The target is a BrnT family toxin from Candidatus Blackburnbacteria.

Target sequence: MPKPVDLSTIEGFDWDEANTIHIAKHNVDPKEAEEVFFDPRYKTIDDPKHSKTEERFVVYGKTGTERLLTVVFTVRSRKFRVVSARDMNREERRLYGKET

Starting binder, a 78-residue minibinder: SDRFRFIAVKLMLLRLKNYEAKNEKEAKWTLRTLNMMEEFIDQQPKDPKYKKALKKIKKYKKKYKKLVKYLKKKEALQ

Predicted structure:
């Protein structure tokens, strides 16, 4: 019986060669991707097209170097696993800049 | 939603346990982030988990206030 993801137990980020190389295609390294989560003004949305087999999340945020990134991630074994990280497009930058 | 915000606090504190800023810009960013995390926690209902996190945040703020001053002086001499 599958359990809902318990976000309270998250203990770190899940990096390996595969996801590190994948985001490197967009000139993003793991440290930059992680910094988005520490942006106090980050925005999140549910991924409306996530598959039935895994829950995906999207965060829009700013890195310590002022870079604006879109990061897609899942939870695996109590860790955040970044699936994709790239610069925001025009629409995403507009949504990020929108006040609450 | 804010469901990830406390998780982000925990992960930031873990990062700071294992990594220290190497230049003034990075140290300033870290201190600003700590200030905003403290503000977030101060707005929450009282809870032991928030109290523990707040103690750690205040400890790192004290360290980073000194580190920013040190790195500013060091970089000004280079």
């Amino acid at each position: 019986m599958p359990k809902p993801v318990d976000l309270s137990t998250i203990e770190g980020f899940d990096w390996d060669e595969a996801n590190t190389i994948h985001i490197a295609k967009h000139n993003v390294d793991p440290k930059e991707a992680e910094e988005v989560f520490f942006d106090p003004r980050y925005k999140t949305i549910d991924d409306p097209k996530h598959s039935k087999t895994e829950e995906r999340f999207v965060v829009y945020g700013k890195t310590g170097t002022e870079r604006l990134l879109t990061v897609v991630f899942t939870v695996r074994s109590r860790k955040f696993r970044v699936v994709s990280a790239r610069d925001m497009n025009r629409e995403e930058r507009r949504l990020y800049g929108k006040e609450t | 939603s804010d469901r990830f915000r406390f998780i982000a606090v925990k992960l930031m504190l873990l990062r700071l346990k294992n990594y220290e800023a190497k230049n003034e810009k990075e140290a300033k960013w870290t201190l600003r982030t700590l200030n905003m995390m403290e503000e977030f926690i101060d707005q929450q209902p009282k809870d032991p988990k928030y109290k523990k996190a707040l103690k750690k945040i205040k400890k790192y703020k004290k360290k980073y206030k000194k580190l920013v001053k040190y790195l500013k002086k060091k970089e000004a001499l280079q």

Every structure described here, and every gain, loss or absence of change, is a computed estimate and not a laboratory measurement.

## A8L + K10H + M12E

The first candidate carries three replacements on the binder's first helix, A8L + K10H + M12E, and ranks far lower than the starting design. In the starting model, A8 only grazes target F37 and F38, the K10 side chain hydrogen-bonds to the backbone of target S8, and M12 rests against target F38. The new version gives no pose clear enough to read. Leucine is bulkier than alanine and may crowd its site, but the three changes share the loss.

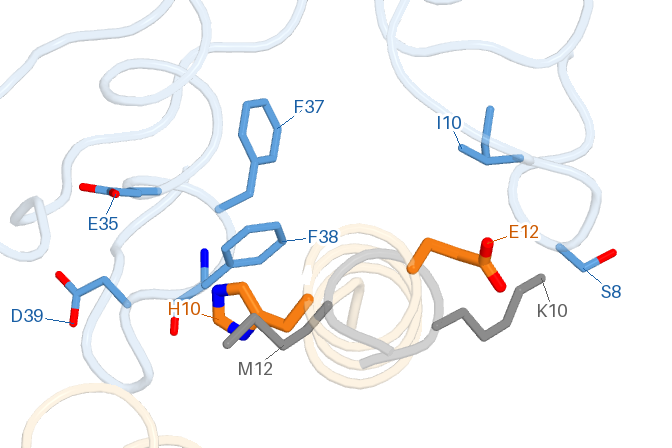
Binder replacements M12E and K10H near target S8, E35, F37 and F38, with the old side chains gray, the new ones orange and the target residues blue; the new model is laid onto the earlier pose. Dashes in these pictures mark polar contacts in a single prediction; the description keeps to bonds found in a majority of the models.

## R5Q + E26W

This candidate pairs R5Q on the first helix with E26W on the second, and comes out behind the starting design in the prediction. Binder R5 lies against target P40 and Y42 and hydrogen-bonds to the backbone of P40, while E26 forms a salt bridge with target K31. The new contacts cannot be read reliably. Tryptophan has no charge to offer K31, which may contribute, though the effects of the two changes are not separated.

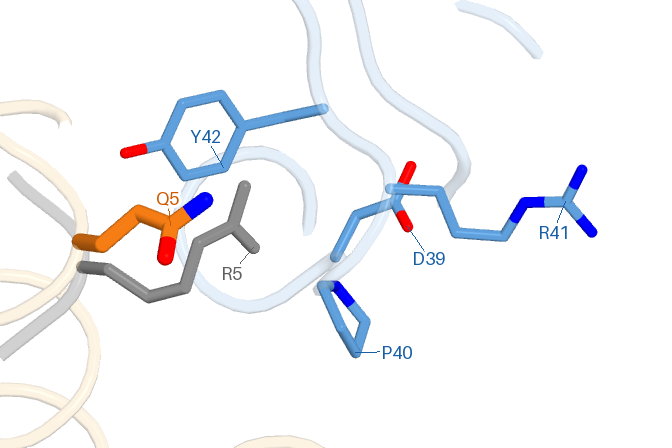
Binder replacement R5Q beside target D39, P40, R41 and Y42.

## L11E

The single replacement L11E, in the middle of the first helix, is computed to be strongly unfavorable. L11 sits among target I10, G12, F13, F38 and F80, a largely greasy setting. No dependable pose emerges for E11. The likely reason is that a charged side chain is poorly suited to a site that leucine fills with hydrophobic contact.

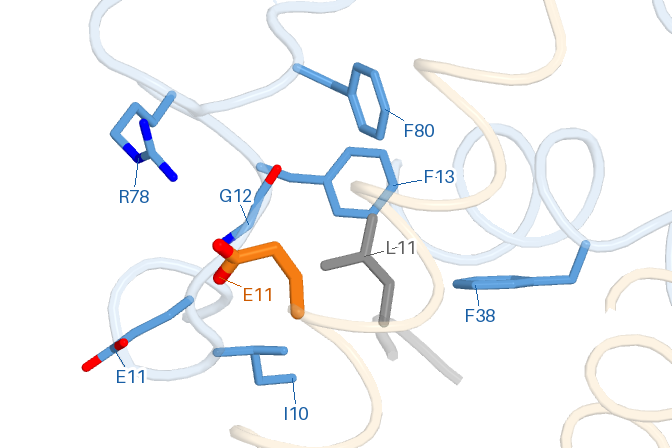
Binder replacement L11E among target I10, F13, F38 and F80.

## R15L

With R15L, toward the end of the first helix, the candidate is far inferior to the starting design by the score. R15 forms a salt bridge with target E35, although it also lies near the like-charged K31. The leucine version yields no trustworthy contacts. Leucine cannot pair with an acid, so losing that charge is a plausible cause.

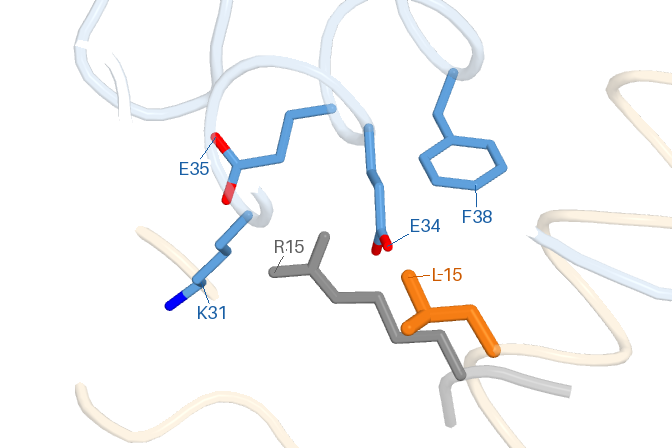
Binder replacement R15L near target K31, E34, E35 and F38.

## I7L

The replacement I7L, on the first helix, is computed to be highly unfavorable. I7 nestles against target L7, I10 and F80. Leucine is just as hydrophobic and nearly the same size, so polarity cannot explain the drop. The different branching of the side chain may matter at this site, but the new pose is too uncertain to show how.

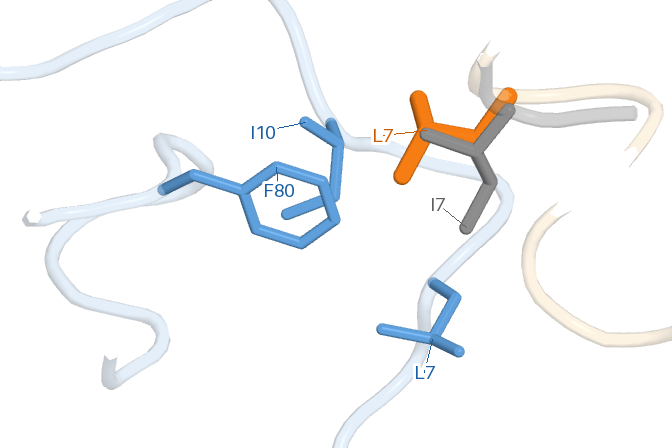
Binder replacement I7L beside target L7, I10 and F80.

## R3K

R3K, near the start of the first helix, ranks higher than the starting design and becomes the running best. R3 touches target L7 and F57 and forms salt bridges with target D46 and E55. K3 keeps only the contact with L7. The positive charge is retained, but the listed contacts shrink, so they do not explain the gain.

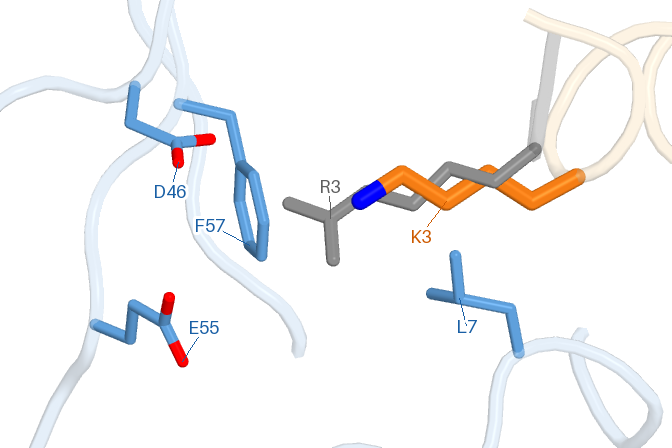
Binder replacement R3K near target L7, D46, E55 and F57.

## R5Q + L11I + W29R

Three replacements, R5Q + L11I + W29R, together come out ahead of the running best in the prediction, and this candidate takes its place. The binder shifts on the target. Q5 now reaches the backbone of target F37 and D39 through side-chain hydrogen bonds, where R5 only brushed P40 and Y42. I11 stays in the greasy pocket with F13 and F80. On the second helix, W29 had lain against E35, F38 and G64; R29 instead forms salt bridges with D29 and E35.

Nearby, A8 gains contact with F13, F37 and F38, while K10 loses its hydrogen bond to S8. Arginine's positive charge plausibly suits this acidic edge, but no single change can claim the gain.

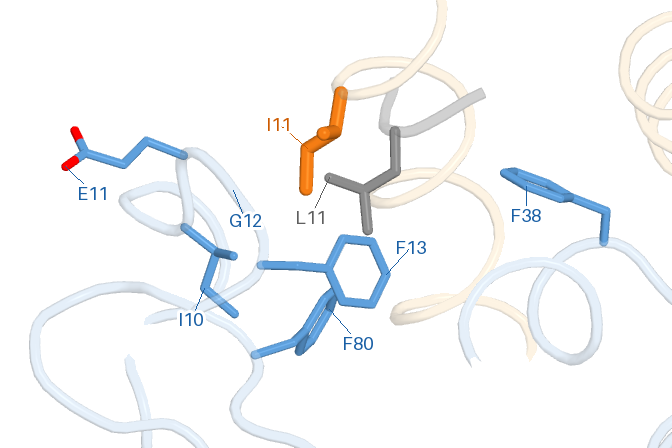
Binder replacement L11I among target I10, F13, F38 and F80.

## M12E

Tried now as a single change, M12E ranks lower than the running best, which stays in place. M12 packs against target F38; E12 only skims F38 and K31. Two neighbors also lose contacts: A8 no longer meets F13, and R15 gives up a salt bridge with E34. Exchanging a greasy side chain for a charged one beside a phenylalanine probably costs more than it returns here.

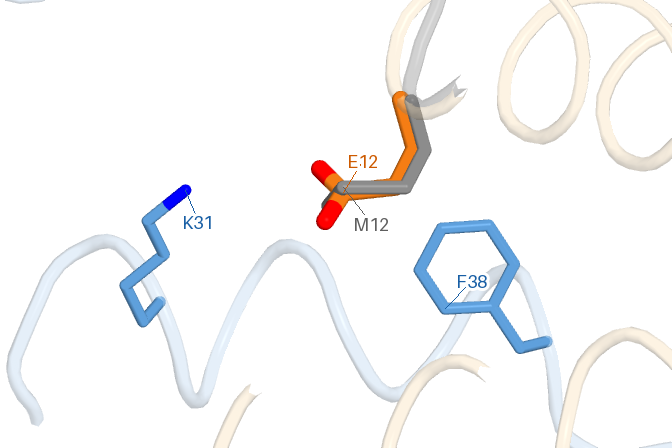
Binder replacement M12E near target K31 and F38.

## M12E + T33R

This candidate combines M12E with T33R on the second helix. It is superior to the running best by the score and replaces it. E12 rests on target F38 but sits near the like-charged E34. T33 had touched only F38, whereas R33 forms salt bridges with E34 and E35, hydrogen-bonds to the backbone of K31 and still lies against F38.

The previous candidate had M12E without T33R, so the comparison credits T33R with a benefit when E12 is present. The likely reason is its positive charge beside two acids.

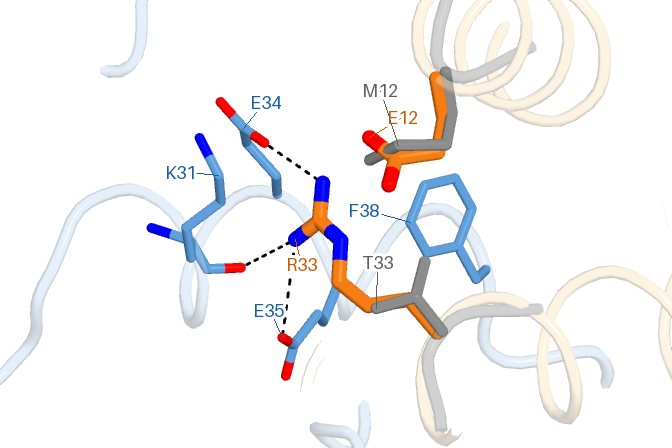
Binder replacements T33R and M12E around target K31, E34, E35 and F38.

## A8K + V9M + F40Q

With A8K + V9M on the first helix and F40Q on the second, the candidate falls far behind the running best in the prediction. A8 had fitted against target F13, F37 and F38, V9 against F38, and F40 against P40. In a different pose, K8 merely grazes Y42 and T44, while M9 and Q40 hold no steady contact. A long, charged lysine probably suits the phenylalanine-rich site badly, though all three changes are involved.

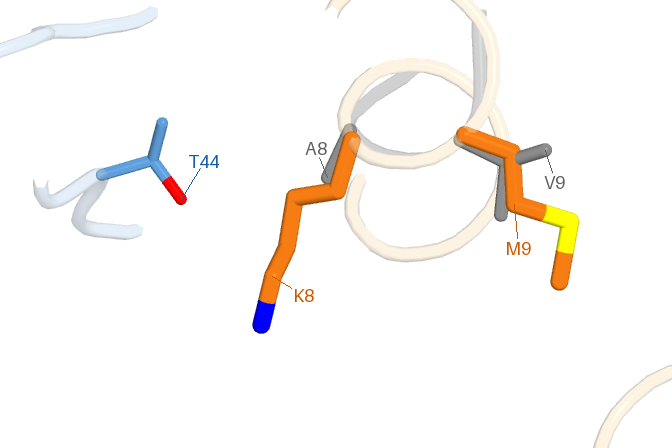
Binder replacements A8K and V9M near target T44, with the old binder laid onto the new pose.

## S1N + F4L

S1N, in the loop before the first helix, joins F4L in a candidate computed to be far less favorable than the running best. S1 makes a backbone hydrogen bond to target Y42, and F4 fills a pocket of L7, F37, F57, F73 and F80. The binder settles differently: N1 meets F38, and L4 moves to I10, G12, F13, F38 and F80. Leucine lacks phenylalanine's aromatic ring and may hold the original pocket less well, but the two changes are not separated.

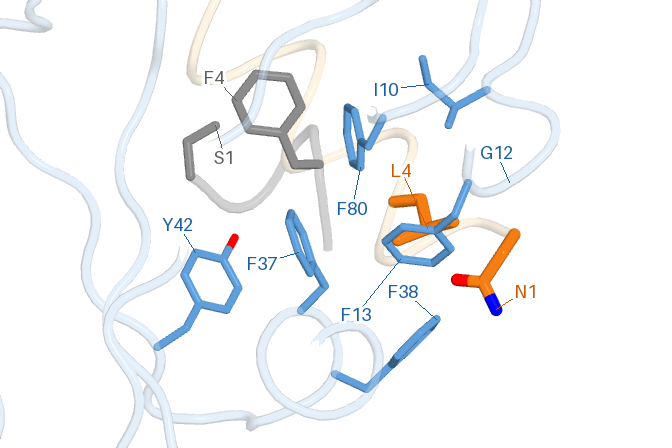
Binder replacements F4L and S1N near target I10, F13, F38, Y42 and F80.

## K3L + F4V + R15L

K3L + F4V + R15L, all on the first helix, give a candidate that ranks far below the running best. K3 touches target L7, F4 occupies its aromatic pocket, and R15 lies near the like-charged K31. The replacement contacts are unresolved. Valine is much smaller than phenylalanine and may underfill the pocket; R15L also fared badly alone in the starting design, so the blame cannot be divided.

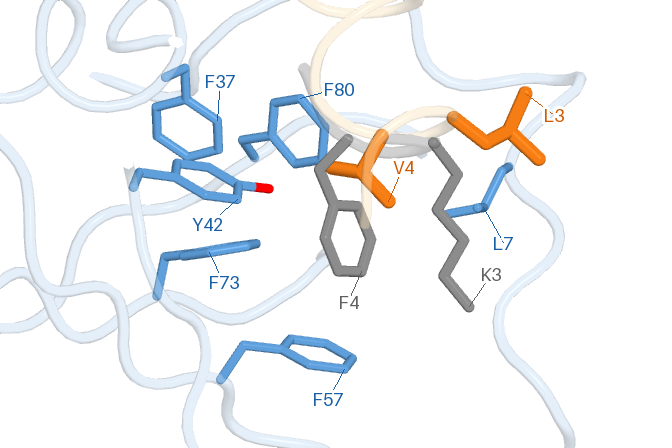
Binder replacements F4V and K3L near target L7, F37, F57, F73 and F80, laid onto the earlier pose.

## S1Y + F40V

The candidate with S1Y + F40V is inferior to the running best by the score. S1 loses its backbone hydrogen bond to target Y42, and Y1 only grazes that residue. V40 still touches P40 and adds F38, but A8 loses F13 and R33 loses its packing on K31. Y1's bulk may disturb the loop's contact with Y42, although F40V could also be responsible.

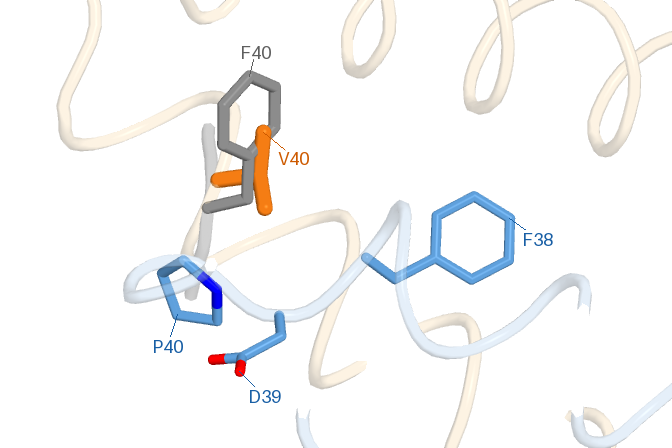
Binder replacement F40V beside target F38, D39 and P40.

## A8W + R32M + F40L

A8W + R32M + F40L form a candidate computed to be far worse than the running best. A8 leaves target F13, F37 and F38, and W8 instead packs against and hydrogen-bonds to Y42 in a different pose. R32 had only brushed G64 and T65; M32 and L40 find no lasting contact. Tryptophan is probably too large for alanine's place, but the result belongs to the whole set.

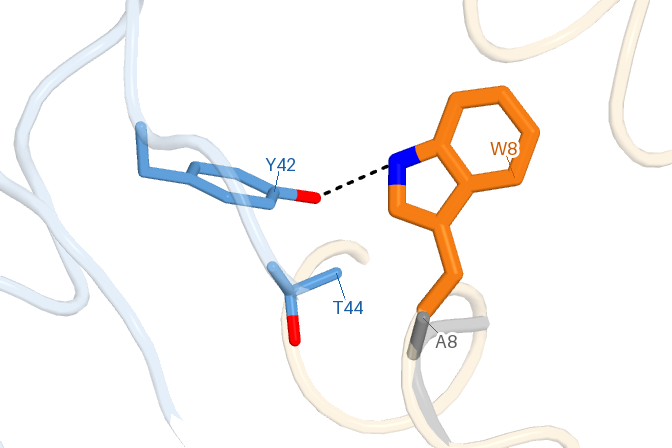
Binder replacement A8W near target Y42 and T44, with the old binder laid onto the new pose.

## E12I + R15M + F40I

Here E12I + R15M on the first helix meet F40I on the second, and the candidate comes out far behind the running best. E12 lies on target F38 near E34, R15 sits near K31, and F40 covers P40. None of the new contacts is resolved. Two charged side chains become hydrophobic and an aromatic ring is lost, yet the old contacts do not show which change matters most.

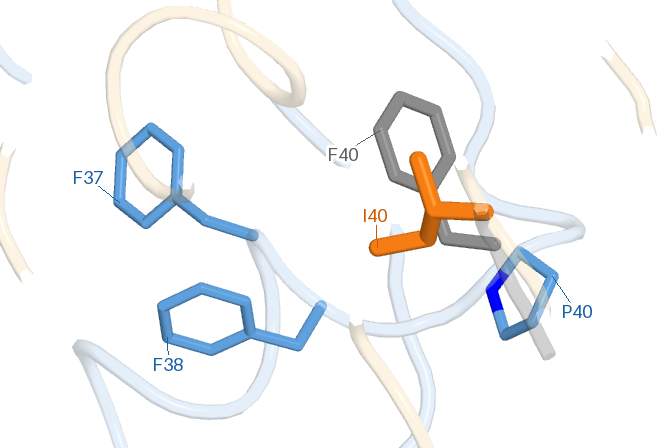
Binder replacement F40I near target F37, F38 and P40.

## R32D + R33S

The neighboring replacements R32D + R33S, on the second helix, rank far lower than the running best. R32 scarcely meets target G64 and T65, whereas R33 holds salt bridges with E34 and E35. The new pose remains unclear. Serine cannot supply arginine's positive charge to those acids, a likely part of the loss, with R32D's share unknown.

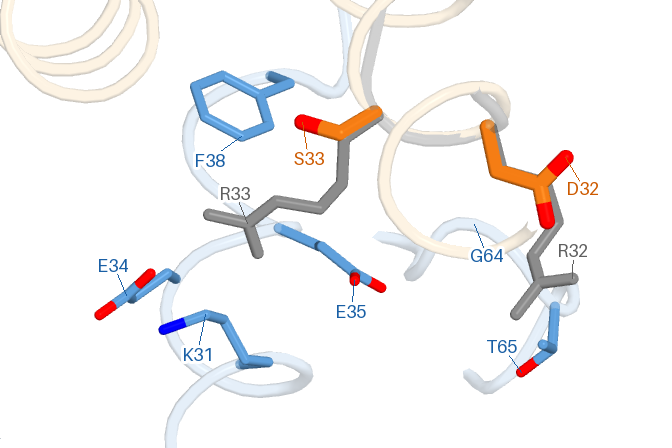
Binder replacements R33S and R32D near target K31, E34, E35, G64 and T65, laid onto the earlier pose.

## What this target wants from a binder

The overall best is the candidate that added M12E + T33R. It is predicted to be far better than the starting design and differs from it by R3K, R5Q, L11I, M12E, W29R and T33R.

Final binder: SDKFQFIAVKIELLRLKNYEAKNEKEAKRTLRRLNMMEEFIDQQPKDPKYKKALKKIKKYKKKYKKLVKYLKKKEALQ

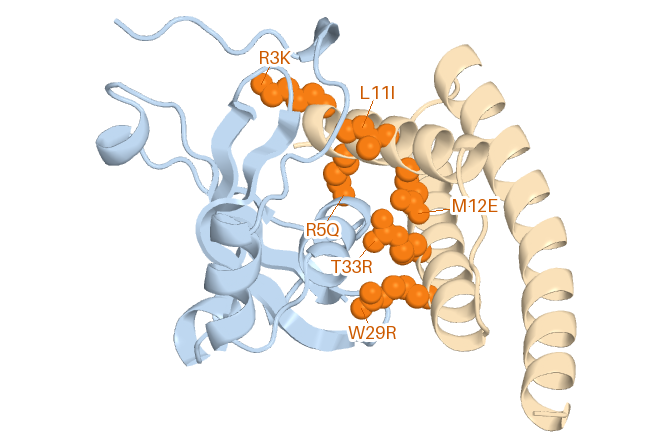
The whole final complex, with the target pale blue, the binder pale orange and the side chains that differ from the start shown as orange spheres.

The predictions favor a greasy first helix against the target's hydrophobic surface. Position 7 prefers isoleucine to leucine, and position 11 needs a hydrophobic side chain, not glutamate. Phenylalanine at position 4 fills the pocket of L7, F37, F57, F73 and F80; leucine and valine appear only in losing combinations. Alanine at position 8 suits its close site by F13, F37 and F38, where leucine, lysine and tryptophan all accompany losses.

The acidic edge favors positive charge. R33 is the clearest case, facing E34 and E35, while R29 pairs with D29 and E35 but arrived with other changes. Position 15 should stay arginine: leucine fails there alone, even though the final contacts do not fully explain why. At position 3, lysine outranks arginine, also without a clear reason in the contacts.

Other lessons are more tentative. Q5 belongs to one losing and one winning combination, so its value seems to depend on its surroundings. E12 loses alone but is accepted alongside R33. Keeping S1 and F40 near Y42 and P40 is prudent, since every replacement tried there came in a losing set. Above all, avoid burying charge among the phenylalanines, crowding A8, or removing the arginines that face the acids.